Engineer: The target is small ribosomal subunit protein bS6, from Bacteria candidate phyla.

Target sequence: MCVKPYELVVLLHPDLEIDVDTPIAAVEKLIKGVGGTISKRDNWGKKRLAYPVRKQQFGIYIYFEVELDPQQIRPLEAALRITEEVMRFLIVNRVVEHRKPLDTPKQKEVTAAAEPAAEEGK

Starting minibinder: GNYDYYERERRRRRMRILIYMFASMLKDVIDEKGKKAIKRKGKKGKKAKKLAKKEAKKFKKRMLKKIDELSEEELLKEAEEIYKKIEKILQ

A model of the two together, with the target as the first chain:
């Protein structure tokens, strides 16, 4: 099983603010149900939307960092799509940014070879 | 005062996700209203859908390019403006 890191954001109906833990648990169950693990969860709270979603001007954003098999993305999306508490969702690859060390000394670079031949065809 | 690099990275991550979310919502609007435009106008509707997609891509790129300077309030304003522009294109 090859797992890769993803970011998942769900937008919950604003009326669920009273008991947000229930829909969060439902989403977590879906993630785990496809073999995913959750490394981070962050409740961003209720936020104003730029335009209405399901006639709502606000939504509750819940952010997840998850690891799962890329082949399970479509099943997870299908499960989220039929989950009534979730107004919208977004799953994106989580690119681990390489941070340049502040004090890394510059290495002397060996003279590079000529660039490889140009890309051929389409 | 001291600046917290973790707070800046958390802010950038949130802004990036919000930009992606709004871009995704625009794509759904374009798909839905684009079908109607094609049904009403044929070729002209197809061109309008293509233009709307181009504008949505420009919006996404523009917001990401200035992500470190962009506030949530500015993002909301920009998203409202591009939404109205896209509706007009697909009208």
């Amino acid at each position: 099983m090859c797992v890769k890191p993803y970011e998942l954001v769900v937008l919950l109906h604003p009326d669920l603010e009273i008991d947000v833990d229930t829909p969060i648990a439902a989403v977590e169950k879906l993630i785990k149900g496809v073999g995913g693990t959750i490394s981070k969860r962050d409740n961003w709270g209720k936020k104003r939307l730029a335009y209405p979603v399901r006639k709502q001007q606000f939504g509750i954003y819940i952010y997840f960092e998850v690891e799962l098999d890329p082949q399970q993305i479509r099943p997870l999306e299908a499960a989220l799509r039929i989950t009534e508490e979730v107004m919208r969702f977004l799953i994106v690859n989580r690119v681990v940014e390489h941070r340049k060390p502040l004090d890394t000394p510059k290495q002397k670079e060996v003279t590079a070879a000529a660039e490889p031949a140009a890309e051929e065809g389409k | 005062g001291n600046y917290d690099y973790y707070e800046r990275e958390r802010r950038r991550r949130r802004m990036r996700i919000l930009i992606y979310m709004f871009a995704s919502m625009l794509k759904d609007v374009i798909d839905e209203k684009g079908k109607k435009a094609i049904k009403r106008k044929g070729k002209k509707g197809k061109k309008a859908k293509k233009l709307a997609k181009k504008e949505a891509k420009k919006f996404k790129k523009r917001m990401l390019k200035k992500i470190d300077e962009l506030s949530e309030e500015e993002l909301l304003k920009e998203a409202e403006e591009i939404y109205k522009k896209i509706e007009k294109i697909l009208q």

Analyst: All structures and binding effects here are computational predictions, not experimental measurements.

Engineer: Before I put Glu72→Met/Glu80→Lys on the order sheet, does it hurt binding?

Analyst: Yes, predicted binding suffers. On the binder's third helix, Glu72 forms a salt bridge with the target's Lys47, which methionine only grazes. Lys80 still rests against the target's Ala50. Removing acids beside a basic stretch of target may be the cost.

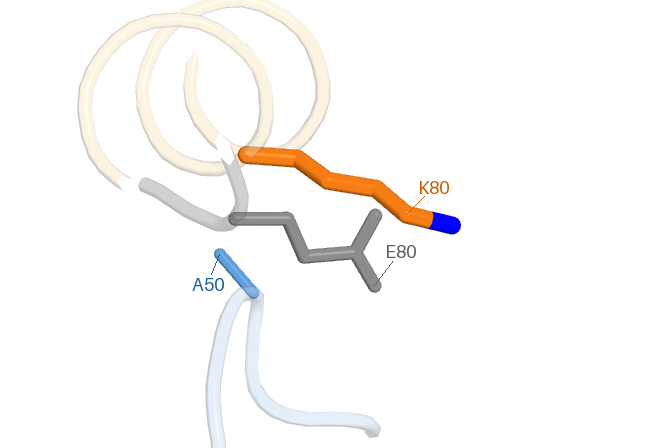
Glu80→Lys beside the target's Ala50, with the old side chain gray, the new one orange and target residues blue. Only one of the repeated predictions is pictured each time, with dashes for its possible hydrogen bonds; the text counts only contacts that most of the models share.

Engineer: Compared with the template, still our starting design, does Ile17→Thr/Leu18→Asn improve binding?

Analyst: No, predicted binding declines sharply. Both sit on the first helix. Threonine keeps isoleucine's contacts with the target's Val9 and Trp44 but loses Glu7, while asparagine hardly reaches Tyr61, where leucine packed. Small polar groups probably cover this largely hydrophobic strand surface poorly.

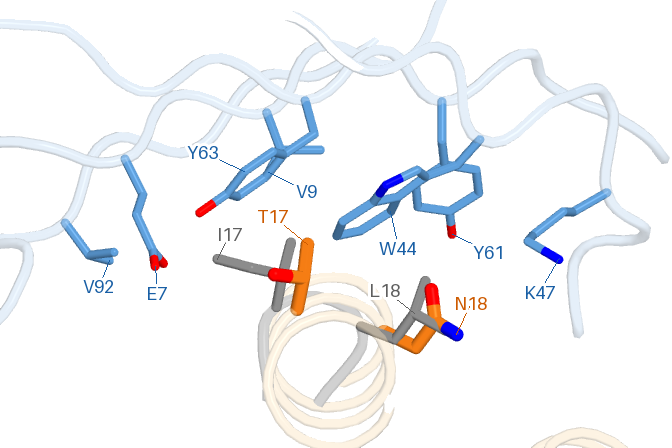
Ile17→Thr/Leu18→Asn with the target's Glu7, Val9, Trp44 and Tyr61.

Engineer: Would you expect Glu72→Phe/Ala79→Ile to bind less well than the template?

Analyst: Yes, much weaker binding is expected. Phe72 trades the salt bridge for packing on the target's Lys47 and Tyr61. Ile79 presses on the target's Ala50 and Tyr51, which alanine only brushed, and the binder's Phe22 loses Ala50, suggesting crowding.

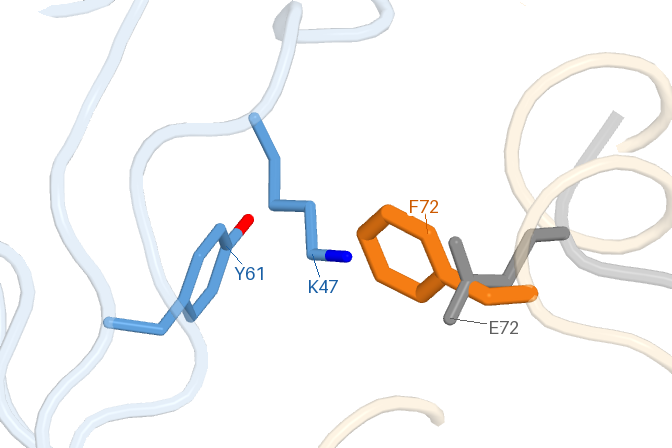
Glu72→Phe with the target's Lys47 and Tyr61.

Engineer: Is Arg13→Phe/Glu80→Asp a stronger binder?

Analyst: No, it is predicted to be far weaker, with a shifted pose. Phe13 lies against the target's Glu7 and Tyr63 but cannot replace arginine's salt bridge to Glu65. The shorter Asp80 nearly loses the target's Ala50. Either loss could matter.

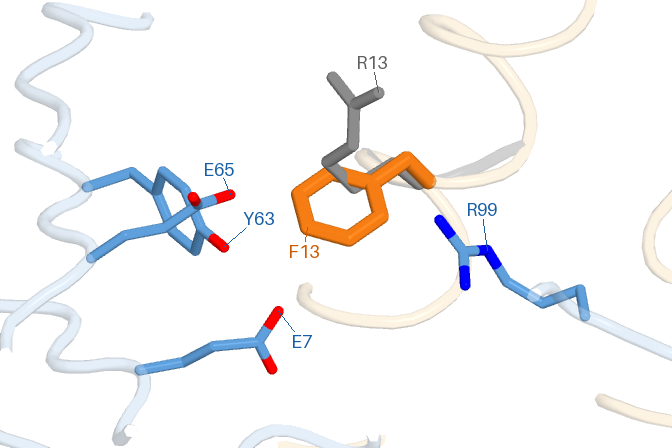
Arg13→Phe near the target's Glu7, Tyr63 and Glu65, with the old binder laid onto the new pose.

Engineer: Is Arg14→Trp/Tyr83→Trp bad news for binding?

Analyst: Neither good nor bad, by prediction. Trp14 keeps the target's Trp44, removes a like-charge approach to Lys47, and packs on Lys47 and Tyr61. Trp83 meets the target's Tyr51 as tyrosine did. The pose shifts and the binder's Met21 loses the target's Leu90, perhaps offsetting any gain.

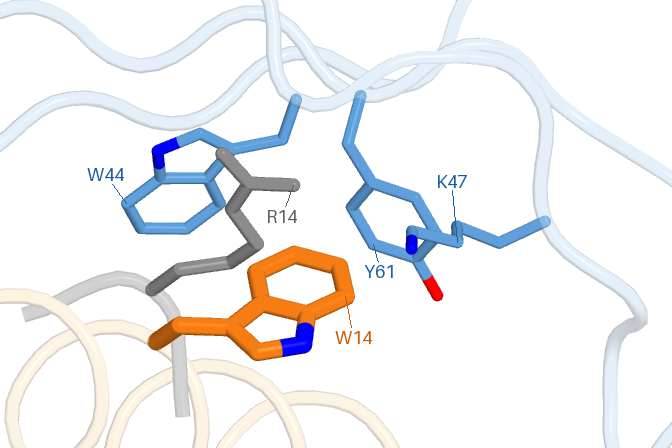
Arg14→Trp with the target's Trp44, Lys47 and Tyr61.

Engineer: Is the effect of Phe22→Leu/Ala79→Glu on affinity positive, negative or null?

Analyst: About null, as modelled. Phe22 packed on the target's Ala50 and made a backbone hydrogen bond to Tyr51; neither new residue holds a steady contact. The pose shifts, and a new salt bridge from the binder's Arg10 to the target's Asp42 may help compensate.

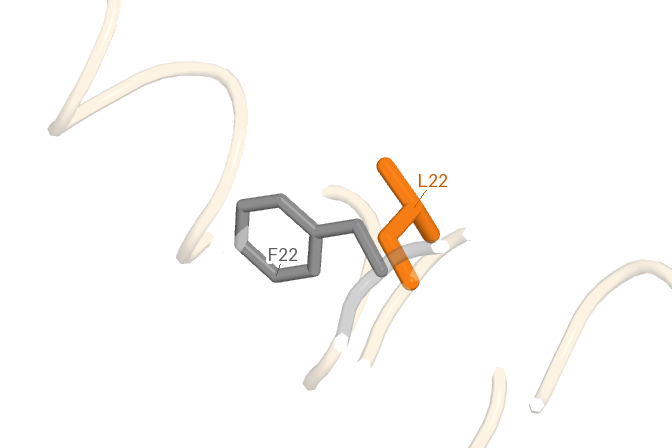
Phe22→Leu, with the old binder laid onto the new pose and no target residue close enough to draw.

Engineer: Before I order Arg14→Tyr/Ile17→Asp, does it hurt binding?

Analyst: No, it is predicted to be essentially neutral, but in a different pose. Both positions leave the target's Trp44: Tyr14 has no steady partner, and Asp17 hydrogen-bonds to the target's Tyr51. This says little about whether the original arrangement tolerates aspartate.

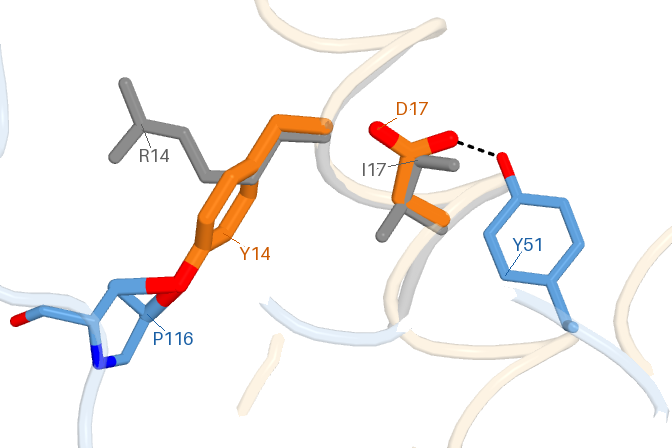
Arg14→Tyr/Ile17→Asp near the target's Tyr51 and Pro116, with the old binder laid onto the new pose.

Engineer: Does Arg16→Tyr/Phe22→Tyr improve on the template?

Analyst: No, predicted binding is on a par. Tyr22 preserves phenylalanine's contacts with the target's Ala50 and Tyr51, as suits a similar ring. In a shifted pose, Tyr16 reaches the target's Thr111 where arginine had no steady contact, without evident benefit.

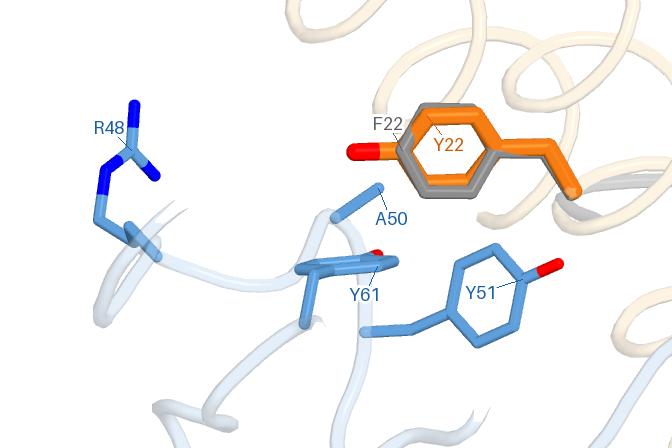
Phe22→Tyr with the target's Arg48, Ala50, Tyr51 and Tyr61.

Engineer: Would you anticipate weaker binding from Glu72→Gln/Ala79→Ile?

Analyst: Yes, the predicted loss is large. Gln72 reduces the salt bridge with the target's Lys47 to a hydrogen bond. Ile79 again presses on the target's Ala50 and Tyr51, and the binder's Phe22 loses both. Crowding by isoleucine fits both candidates carrying it, though both also remove Glu72.

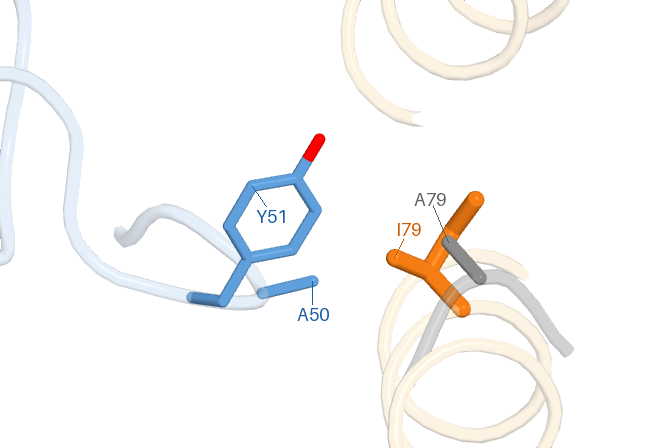
Ala79→Ile with the target's Ala50 and Tyr51.

Engineer: Is Arg14→Lys/Phe22→Lys a stronger binder than the template?

Analyst: Yes, stronger by prediction, so it becomes the template. Lys14, like arginine, packs on the target's Trp44 near the like-charged Lys47. Lys22 keeps the backbone hydrogen bond to the target's Tyr51, which needs no ring, but loses Ala50. These contacts don't explain the gain.

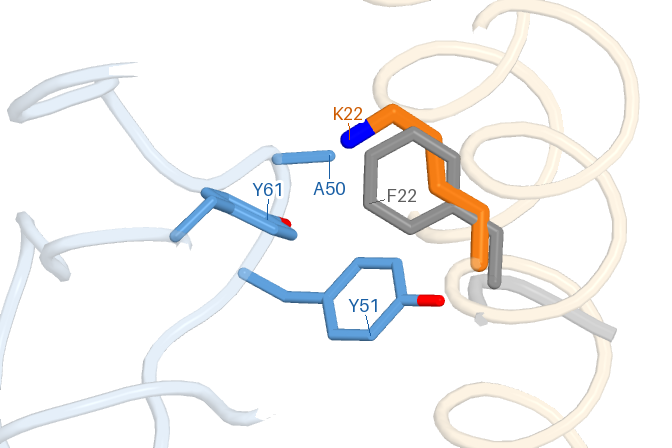
Phe22→Lys with the target's Ala50, Tyr51 and Tyr61.

Engineer: Is Ser24→Tyr/Ala56→Leu bad news for that template?

Analyst: No, the prediction is good news, and both mutations carry forward into the new template. Tyr24 gives up serine's hydrogen bond to the target's Arg88, only skimming Arg88 and Phe89. Position 56, on the second helix, has no steady target contact before or after.

The pose shifts, however. The binder's Met21 moves from the target's Tyr61 to Arg88, while Met25 gains the target's Leu11 and takes over the backbone hydrogen bond to Tyr51 from the binder's Lys22. This reseating may be the benefit, though neither mutation can be credited alone.

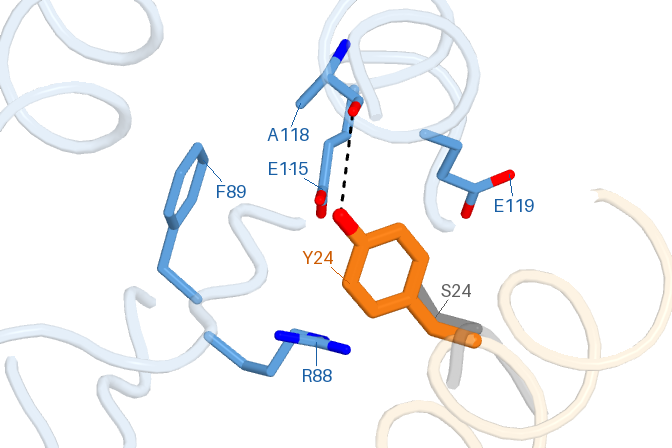
Ser24→Tyr near the target's Arg88 and Phe89, with the old binder laid onto the new pose.

Engineer: Is the effect of Tyr5→Glu/Glu80→Lys positive, negative or null?

Analyst: Roughly null in the prediction, with a shifted pose. Position 5 stays off the interface. In this template Glu80 forms a salt bridge with the target's Arg48; lysine puts a like charge there but keeps the packing on Ala50. That bridge appears dispensable.

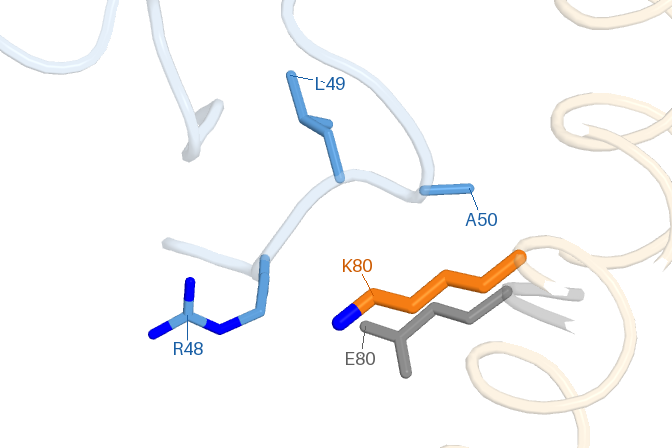
Glu80→Lys with the target's Arg48, Leu49 and Ala50.

Engineer: Before Arg12→Leu/Lys22→Leu goes on the order sheet, does it hurt binding?

Analyst: No, computed binding is essentially unchanged. Position 12 loses a faint contact with the target's Gln107, and position 22 swaps glancing contacts with Arg48 and Tyr61 for one with Ala50. Both look peripheral. The binder's Asp28 also loses its salt bridge to the target's Arg88, without apparent net cost.

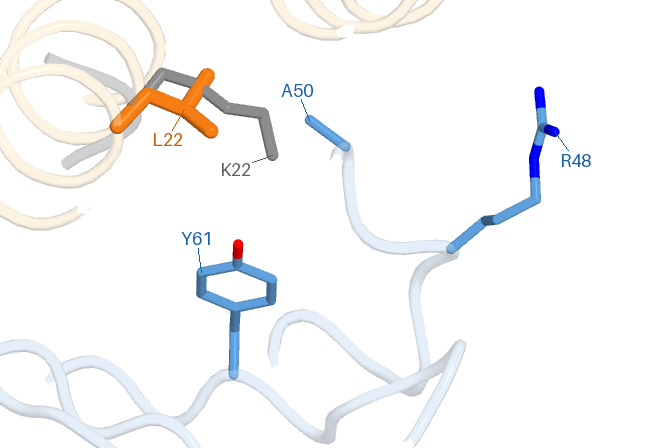
Lys22→Leu with the target's Arg48, Ala50 and Tyr61.

Engineer: Does Met21→Trp/Met25→Phe improve binding over the template?

Analyst: No, predicted binding falls steeply. Trp21 adds the target's Val9, Leu11 and Tyr61 to its contacts, but Phe25 loses Leu11 and the backbone hydrogen bond to Tyr51. The pose shifts, and the binder's Ile17 leaves the target's Val9. Rigid rings probably fit here less well than flexible methionines.

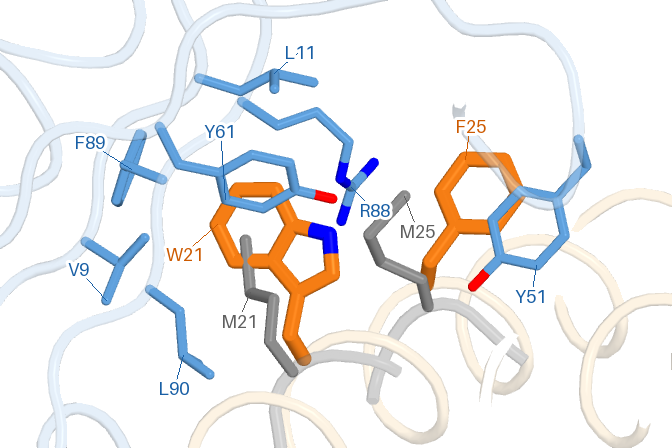
Met21→Trp/Met25→Phe with the target's Val9, Leu11, Tyr51, Tyr61, Arg88, Phe89 and Leu90.

Engineer: Would you expect Leu18→Val/Val29→Tyr to bind less well?

Analyst: Yes, weaker binding is expected, and the pose shifts. Leu18 spans the target's Trp44 and Tyr61, whereas valine reaches only Trp44. Tyr29 meets the target's Tyr51 as valine did. Losing Tyr61 is a plausible cause, echoing the Asn18 candidate.

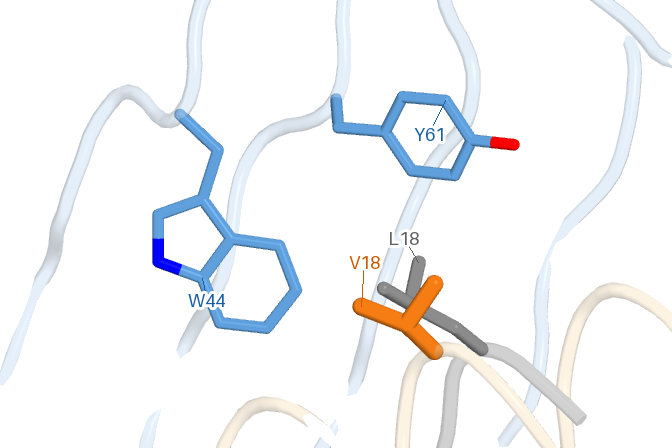
Leu18→Val with the target's Trp44 and Tyr61.

Engineer: Is Leu26→Trp/Glu32→Gln a stronger binder?

Analyst: No, it is modelled as much weaker. Trp26 packs on the target's Tyr51 as leucine did, and neither residue at 32 makes steady contact. Bulk or lost negative charge could matter, but the contacts leave the drop unexplained.

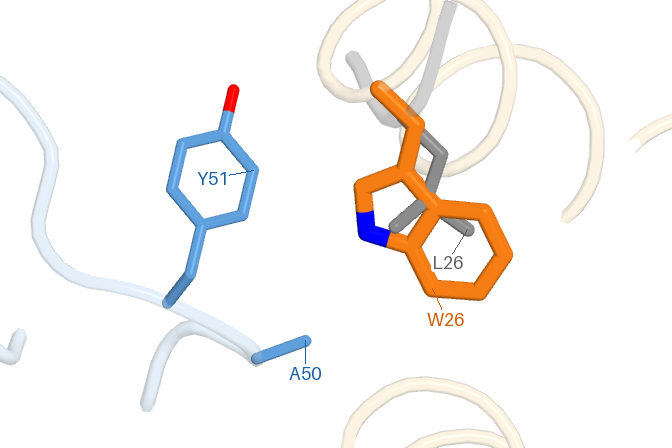
Leu26→Trp with the target's Ala50 and Tyr51.

Engineer: Is Asp28→Glu/Glu72→Tyr bad news for binding?

Analyst: It is predicted to be neither good nor bad. Glu28 retains the salt bridge to the target's Arg88. In a shifted pose, Tyr72 replaces its salt bridge with packing on the target's Lys47 and a hydrogen bond to the backbone of Arg48. Those contacts may compensate, so an acid at 72 seems not to be essential.

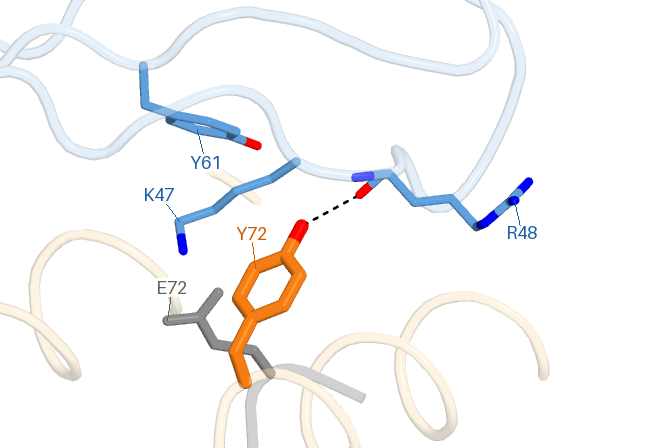
Glu72→Tyr with the target's Lys47, Arg48 and Tyr61.

Engineer: Which design is best overall?

Analyst: The template carrying Arg14→Lys/Phe22→Lys/Ser24→Tyr/Ala56→Leu. It is predicted to bind far better than the start, with a confidently modelled interface.

Final sequence: GNYDYYERERRRRKMRILIYMKAYMLKDVIDEKGKKAIKRKGKKGKKAKKLAKKELKKFKKRMLKKIDELSEEELLKEAEEIYKKIEKILQ

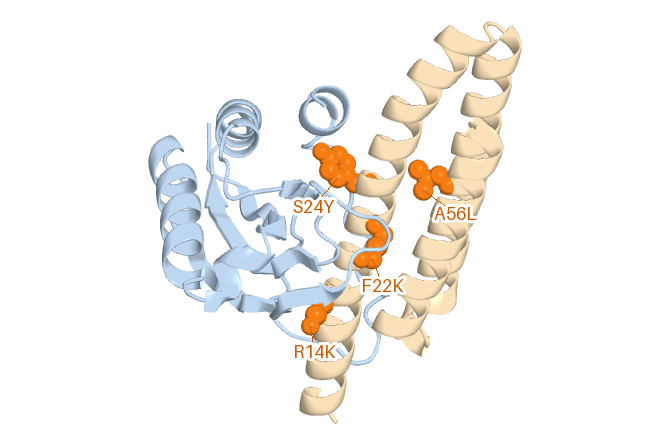
The final complex, target pale blue and binder pale orange, with side chains that differ from the start as orange spheres.

Engineer: What does this target want from a binder?

Analyst: The predictions favor moderately sized hydrophobic side chains along the first helix: Ile17 on the target's Val9 and Trp44, Leu18 spanning Trp44 and Tyr61, Met21 against Arg88, Phe89 and Leu90, and Met25 between Leu11, Tyr51 and Arg88. The binder's Leu26, Val29 and Tyr83 also gather around the target's Tyr51, while Leu76 rests on Arg48 and Ala50.

Around that core, they favor the binder's Arg13 facing the target's Glu7 and Glu65, and glutamate or tyrosine at binder position 72 facing Lys47. The salt bridges from binder positions 28 and 80 look more negotiable, and positions 14 and 22 accept varied side chains.

Since mutations came in pairs, the cautions are inferences. The predictions disfavor shrinking the binder's Ile17 and Leu18, placing large rings at 21, 25 or 26, phenylalanine at 13, and isoleucine at 79. Added contacts alone do not ensure better predicted binding.